Q: A tryptophan flanked by two prolines sits in a loop of the target, a NUDIX domain-containing protein from Rhodobacterales. How does this 92-residue minibinder meet it?

The target sequence: MSGFDGDVPERFTGAKVALLNGGRLISIQRDDRADIPWPAAWDLPGGGREGNETPEQCALRETQEELGLNIPEEALIWRRAFVSTTDPEAAGWFFVARISPDHVGRIRLGNEGQRWRQMEIAQFLRLSDAVPYLQQRLRVYLDDADDQDGRD

The starting binder: MKPIFAKLPAKELHKQYLIFLKAIKEEEDVEKLKKLAAIIYVEAKGIQKHAVETGQERYTKEQMDFHNLLPLVHAKIKKVEKENAKRAGLIN

Here is the predicted structure of the unmutated complex.
């Protein structure tokens, strides 16, 4: 499912971010609880909007809370609004950030989630226990990045 | 419980999606909603496993619609739980 047709609603429910270290990404395994969607699945950093924060602020706050990383806004190299998974009249934002091996070395898992892994992007895309809508949104980024190569 | 939706044709999966979507919208009993969530999860996992087993690189629209029922039903459960707490006076 593609994103919005140019008129992105101001209201959004949350933001997710793919933190890329070259061809690898950082994934967090969700808690194994029956009262959340996709228990124990491999997820990406992010979560629900708090207060009046912007989508960027939401993604960066969740990254700090979940992984202990303080990523500057200029690390966000791509953004796209999608239809929210919990409210069809709101946006859910998806970001891509470029990080470094030094960032990876500073990860400290927060209180939510069981564990984290650095894995190949292709591996995440073919996992049978990753959050499916995030696999789809990441493919949208990858398709968009390929188109921007300027190839004739 | 064994998943049975994984091999459905797209049109049949869409019919199931519409049935479950309507059930989520109309149901106000938390325990029934939790049962719906459990069924949705089992079926969504079956769809996900089948896609991997058959080498499917991208989910179809119908598969994604069905997967996305899962966050939707959990959001509905939270909404109903808050409404029940207000009626019971637990918030006042």
């Amino acid at each position: 499912m593609s994103g919005f047709d140019g008129d992105v609603p101001e209201r959004f429910t949350g933001a997710k971010v793919a933190l890329l270290n070259g061809g690898r990404l950082i994934s967090i395994q969700r808690d194994d609880r029956a009262d959340i969607p996709w228990p124990a699945a491999w997820d990406l950093p992010g979560g629900g909007r708090e207060g009046n924060e912007t989508p960027e602020q939401c993604a960066l706050r969740e990254t700090q809370e979940e992984l202990g990383l303080n990523i500057p806004e200029e690390a966000l190299i791509w953004r796209r609004a999608f239809v929210s998974t919990t409210d069809p009249e709101a946006a859910g934002w998806f970001f891509v950030a470029r990080i470094s091996p030094d960032h990876v070395g500073r990860i400290r898992l927060g209180n939510e989630g069981q564990r984290w892994r650095q894995m190949e992007i292709a591996q995440f895309l073919r996992l049978s226990d990753a959050v499916p809508y995030l696999q789809q949104r990441l493919r949208v980024y990858l398709d968009d990045a390929d188109d921007q190569d300027g190839r004739d | 419980m064994k998943p049975i939706f994984a091999k459905l044709p797209a049109k049949e999966l869409h019919k199931q999606y519409l049935i479950f979507l309507k059930a989520i919208k109309e149901e106000e009993d938390v325990e029934k909603l939790k049962k719906l969530a459990a069924i949705i999860y089992v079926e969504a996992k079956g769809i996900q496993k089948h896609a991997v087993e058959t080498g499917q690189e991208r989910y179809t629209k119908e598969q994604m619609d069905f997967h996305n029922l899962l966050p939707l039903v959990h959001a509905k459960i939270k909404k109903v739980e808050k409404e029940n707490a207000k009626r019971a006076g637990l918030i006042n």

A: Every structure and binding outcome here is computed, not measured. That tryptophan is the target's W38, and the binder's second and third helices lie against it. The binder also reaches the target's loops at T85–T86 and around S128, and helical residues from P132 to D143. Each swap is made in the working design, meaning the best binder so far, and judged against it.

Q: The binder's K45, in helix 2, rests on the target's W38 and hydrogen-bonds to the backbone of its S128. Should K45L be considered a gain-of-binding swap?

A: Yes, it is predicted to gain binding, and it enters the working design. L45 only grazes the target's W38. The bond to S128 disappears, as does one from binder Y59 to target Q135, so the contacts don't explain the gain. Leucine may suit the helix, or be easier than a charged lysine to shield from water.

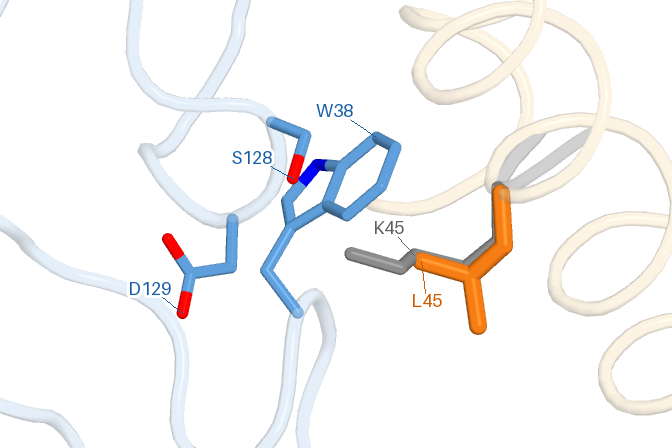
K45L beside target W38, S128 and D129, with the old side chain gray, the new one orange and the target's residues blue. Dashes in these pictures mark polar contacts in a single prediction; the description keeps to bonds found in a majority of the models.

Q: The binder's D65, in helix 3, has no lasting contact with the target. What happens to binding with D65N?

A: Predicted binding deteriorates, so D65 stays. Asparagine removes the negative charge and makes no lasting contact either, which leaves the loss unexplained.

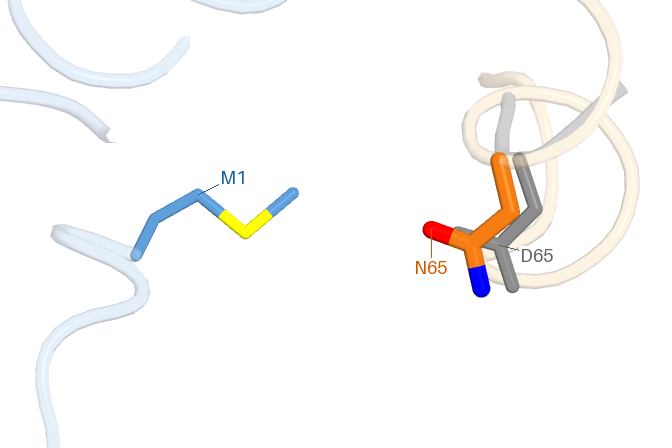
D65N, shown with target M1.

Q: The binder's Y41, in helix 2, lies against the target's W38 and P39. Is the effect of Y41R on affinity positive, negative or null?

A: Negative in the prediction, and the swap is dropped. R41 keeps the target's P39 but loses W38. The binder's A44 and H67 also lose that tryptophan, while its P71 picks it up. A long, charged side chain here seems to disturb how the helices fit around the ring.

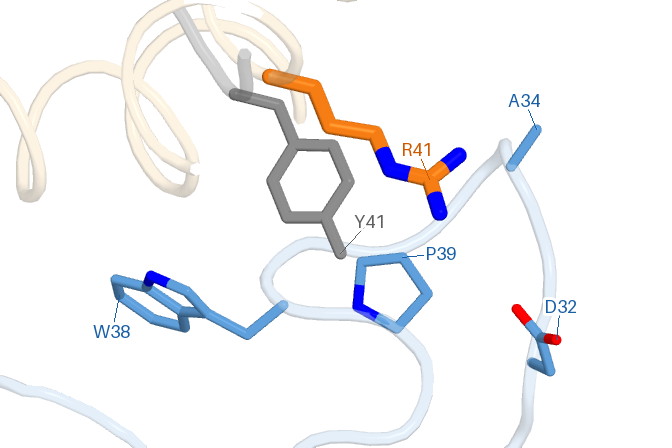
Y41R with target D32, A34, W38 and P39.

Q: The binder's P71, in helix 3, touches the target's P37 and T85. Does the P71Q design bind less or more avidly than the working design?

A: Far less avidly, by prediction, so P71 is retained. The variant cannot be placed reliably on the target, so its contacts are unknown. Perhaps compact proline fits between the two target loops where a longer, polar glutamine cannot, or it gives the helix a shape the interface needs.

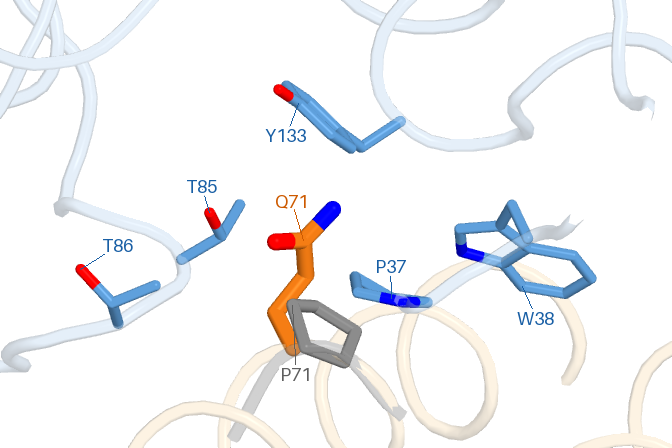
P71Q laid onto the earlier design's pose, with target P37, W38, T85, T86 and Y133.

Q: Further along helix 3, the binder's H74 lies across the target's D35, I36 and P37. Is the H74F version a better binder?

A: No, it is predicted to be a poorer one and is set aside. Phenylalanine touches the same residues, so the difference may be chemical. Histidine's ring offers polar atoms to an aspartate and the loop backbone, and phenylalanine's has none.

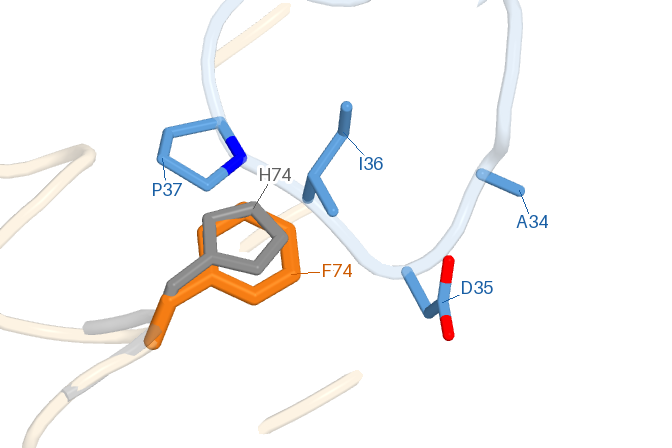
H74F beside target A34, D35, I36 and P37.

Q: The binder's V52, in helix 2, sits against the target's S128. Does V52E count as a gain of binding?

A: No, the predicted loss is large, and valine stays. No trustworthy arrangement of the complex emerges. One plausible cause is that a larger, charged side chain pressed against this loop gives up water without finding a suitable partner.

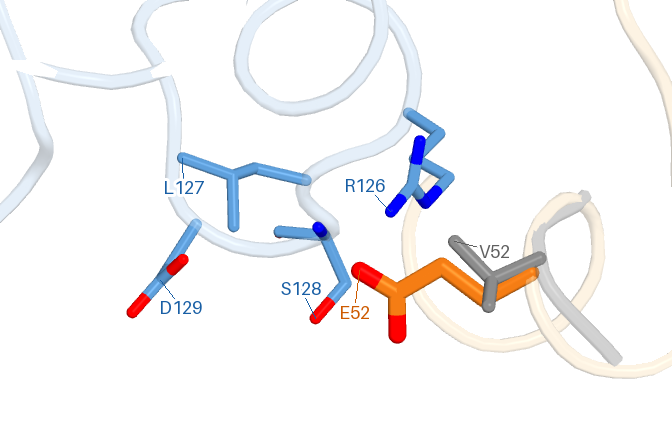
V52E laid onto the earlier design's pose, with target R126, L127, S128 and D129.

Q: Y59, in the loop between the binder's second and third helices, rests on the target's P132. What happens when the binder carries Y59L?

A: Modelled binding deteriorates sharply, so tyrosine is kept. L59 merely brushes the target's P132 and Q136. Further away, the binder's Y41, A44 and H67 all lose the target's W38, while binder P71 gains it. Aromatic rings stack well on proline, and this one probably helps set the position of the whole binder.

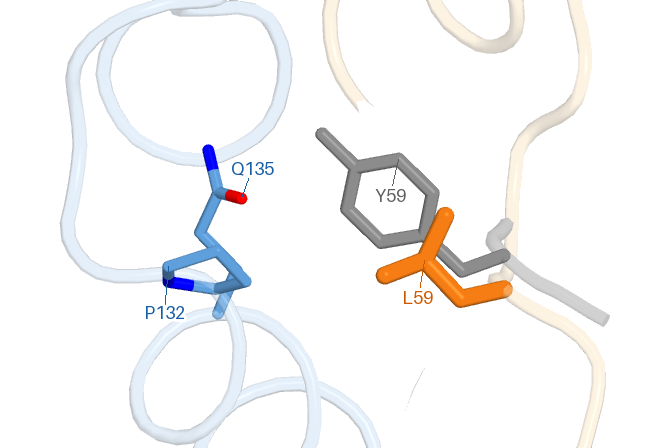
Y59L with target P132 and Q135.

Q: In the same binder loop, the backbone of E57 hydrogen-bonds to the target's R139. Is E57S positive, negative or null for affinity?

A: Negative, as computed, and E57 remains. S57 hardly reaches the target's R139, and although binder Y59 regains its hydrogen bond to target Q135, that does not make up the difference. Glutamate's negative charge may help hold the loop near the arginine.

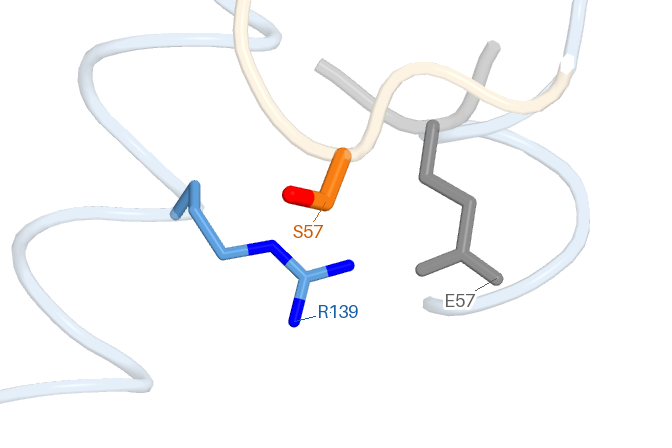
E57S beside target R139.

Q: The binder's L70, in helix 3, leans on the target's P37 and W38. Does L70H bind less or more avidly?

A: More avidly in the prediction, so the working design becomes K45L/L70H. H70 keeps both contacts and adds a hydrogen bond to the backbone of the target's W38. The binder's Q48, V52 and Y59 also come against the target's L127. Histidine likely helps by covering the loop while satisfying a backbone polar group, which leucine's side chain cannot do.

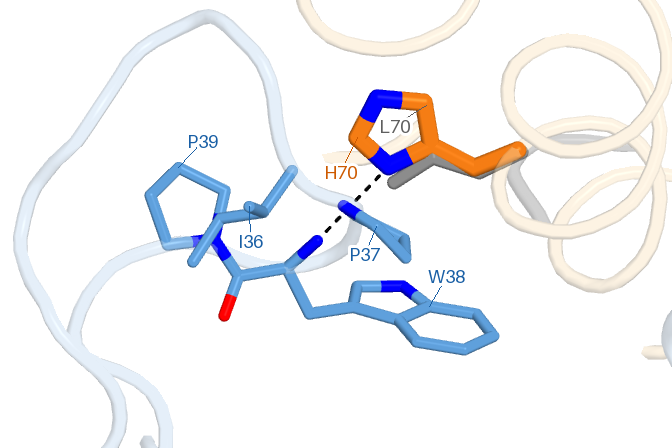
L70H with target I36, P37, W38 and P39.

Q: A helical turn away, the binder's H67 touches the target's W38 and P132. Does H67M make a better binder than the working design?

A: Yes, it is the better predicted binder, and K45L/H67M/L70H goes forward. M67 touches the same two residues. Binder L45 now sits properly against target W38, and binder Y41 and Q48 hydrogen-bond to the target backbone at P39 and A130, respectively, though the recent contacts with target L127 vanish. Flexible, nonpolar methionine probably fits between the tryptophan and proline rings better than histidine does.

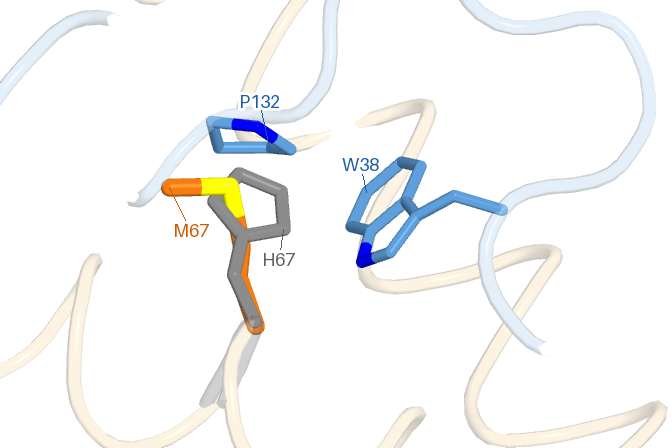
H67M with target W38 and P132.

Q: The binder's D65 still has no stable partner on the target. Should D65Y be considered a gain of binding?

A: No, it is predicted to be neutral and is not adopted. Tyrosine finds no stable partner either. The contacts don't say why it is tolerated when asparagine, in an earlier working design, is not.

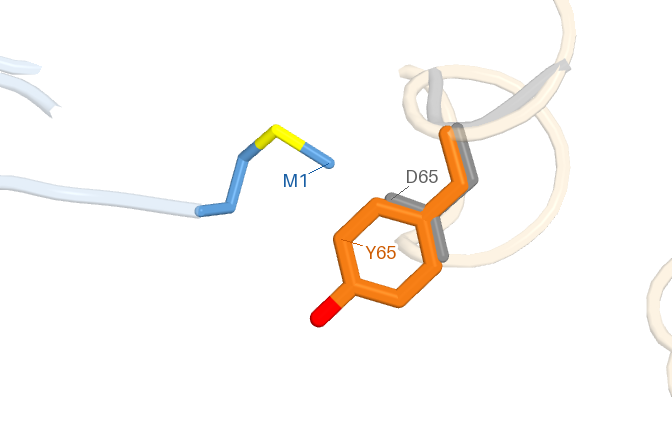
D65Y, shown with target M1.

Q: The binder's A75, in helix 3, meets the target's T86. What happens to binding with A75H?

A: It is expected to stay level, so alanine remains. Histidine meets the same threonine and nothing more, which suggests that this edge has room for a larger side chain but little to offer it.

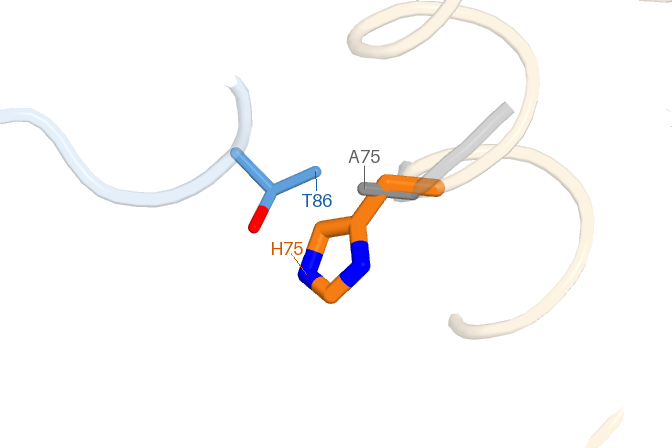
A75H beside target T86.

Q: The binder's Y41 now touches the target's W38 and P39 and hydrogen-bonds to that proline's backbone. Is the effect of Y41H positive, negative or null?

A: Null, according to the prediction, and Y41 stays. H41 keeps only the packing against the target's P39. The tyrosine's hydrogen bond and its contact with the tryptophan apparently add little.

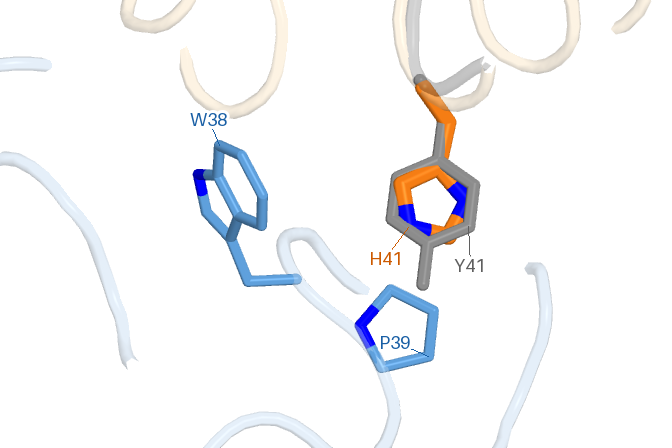
Y41H with target W38 and P39.

Q: Y41L puts a nonaromatic side chain in place of that same tyrosine on the target's W38 and P39. Does it bind less or more avidly?

A: About equally avidly, as modelled, leaving the working design unchanged. Leucine touches both residues without the hydrogen bond, so neither an aromatic ring nor a hydroxyl seems necessary here.

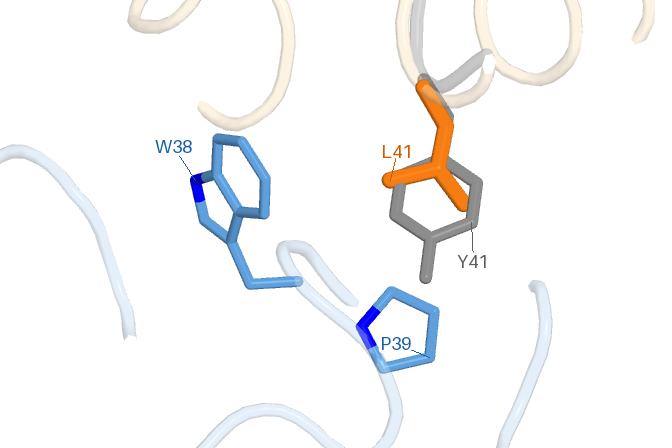
Y41L with target W38 and P39.

Q: The binder's loop residue R58 forms a salt bridge with the target's D143, but also lies against the target's like-charged R139. Is the R58P version a better binder?

A: No, the two are predicted to be on par, and R58 is kept. Proline loses that bridge and only skims the target's Q136 and R139, while binder E57 gains a salt bridge to R139. The new pairing and the relief of repulsion may offset what is lost.

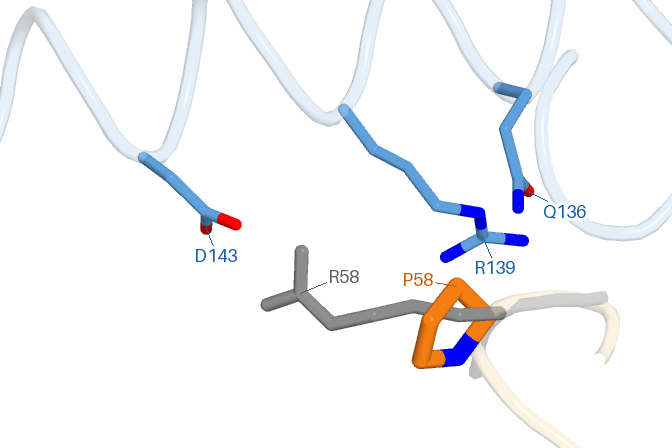
R58P with target Q136, R139 and D143.

Q: Back at the binder's Y41, with its packing on the target's W38 and P39 and its bond to the backbone, is Y41I a gain-of-binding swap?

A: No, its computed effect is neutral, and it is not carried forward. Isoleucine keeps both packing contacts and loses the bond. Branching close to the helix backbone appears to be tolerated.

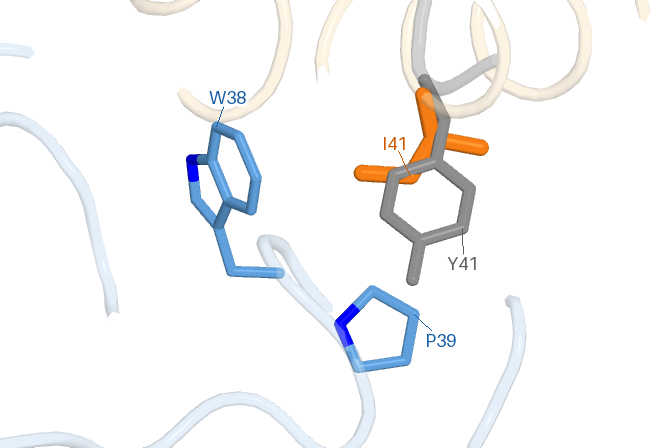
Y41I with target W38 and P39.

Q: What happens with R58K, which keeps a positive charge where the binder's arginine meets the target's R139 and D143?

A: Predicted binding stays level, so arginine remains. K58 still lies against the target's R139 and pairs with its D143. Since proline also does about as well, the position seems permissive.

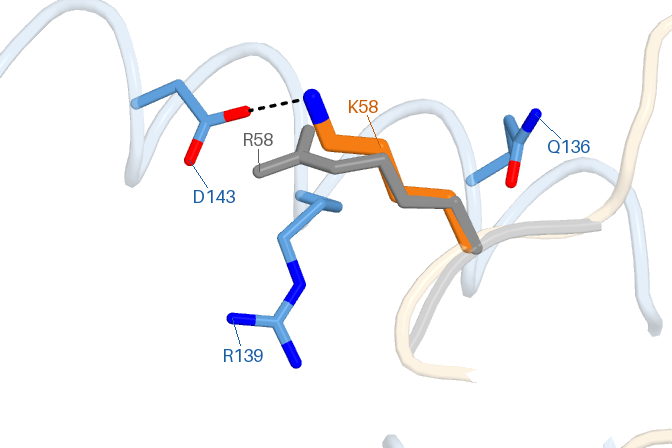
R58K with target Q136, R139 and D143.

Q: Y41A cuts the binder side chain that covers the target's W38 and P39 down to a methyl group. Is that positive, negative or null for affinity?

A: Null in the prediction, and the working design stands. A41 has no persistent target contact. Elsewhere, binder H74 gains a hydrogen bond to the backbone of target D35, and binder Y59 loses its packing on target Q136. The contacts at position 41 look dispensable, so the trouble with Y41R may be arginine itself, although that swap is made in an earlier working design.

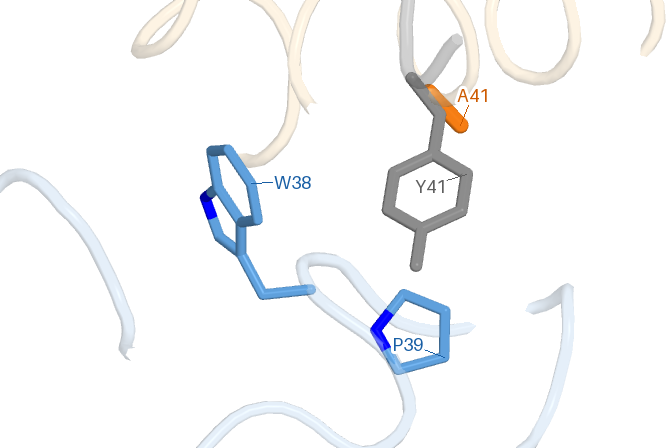
Y41A with target W38 and P39.

Q: Which design is best overall?

A: K45L/H67M/L70H, which is predicted to bind far better than the start and has a confidently modelled interface.

Its sequence: MKPIFAKLPAKELHKQYLIFLKAIKEEEDVEKLKKLAAIIYVEALGIQKHAVETGQERYTKEQMDFMNLHPLVHAKIKKVEKENAKRAGLIN

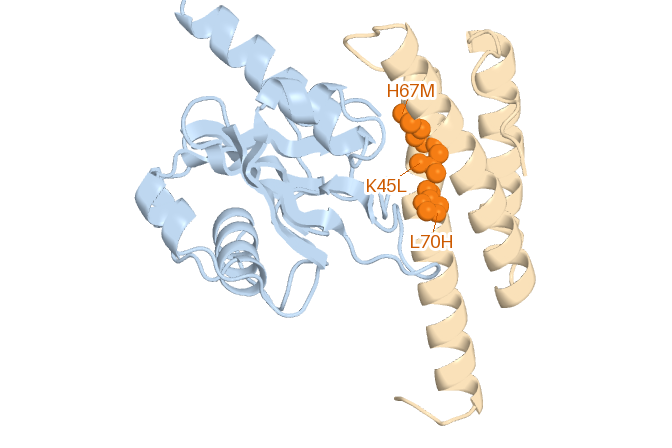
The whole final complex, with the target pale blue, the binder pale orange and the side chains changed by K45L/H67M/L70H as orange spheres.

Q: What does this target want from a binder?

A: The predictions favor nonpolar side chains around the target's W38 and P132, with leucine at binder position 45 and methionine at 67. Along the target loop from D35 to W38, they favor histidines at binder positions 70 and 74, which can both pack and hydrogen-bond to backbone. Histidine thus helps at 70 yet is worth replacing at 67, probably because one site offers a backbone partner and the other mainly ring surfaces.

They also favor keeping the binder's aromatic Y59 on target P132, its compact P71 against target P37 and T85, its small, nonpolar V52 by target S128, and its acidic E57 near target R139. Binder positions 41, 58 and 75 accept some variety without a predicted gain, even where a hydrogen bond or salt bridge makes a residue look important.

The swaps to avoid most are V52E, Y59L and P71Q, which bring large predicted losses. Y41R, E57S, H74F and, for no evident reason, D65N are also disfavored.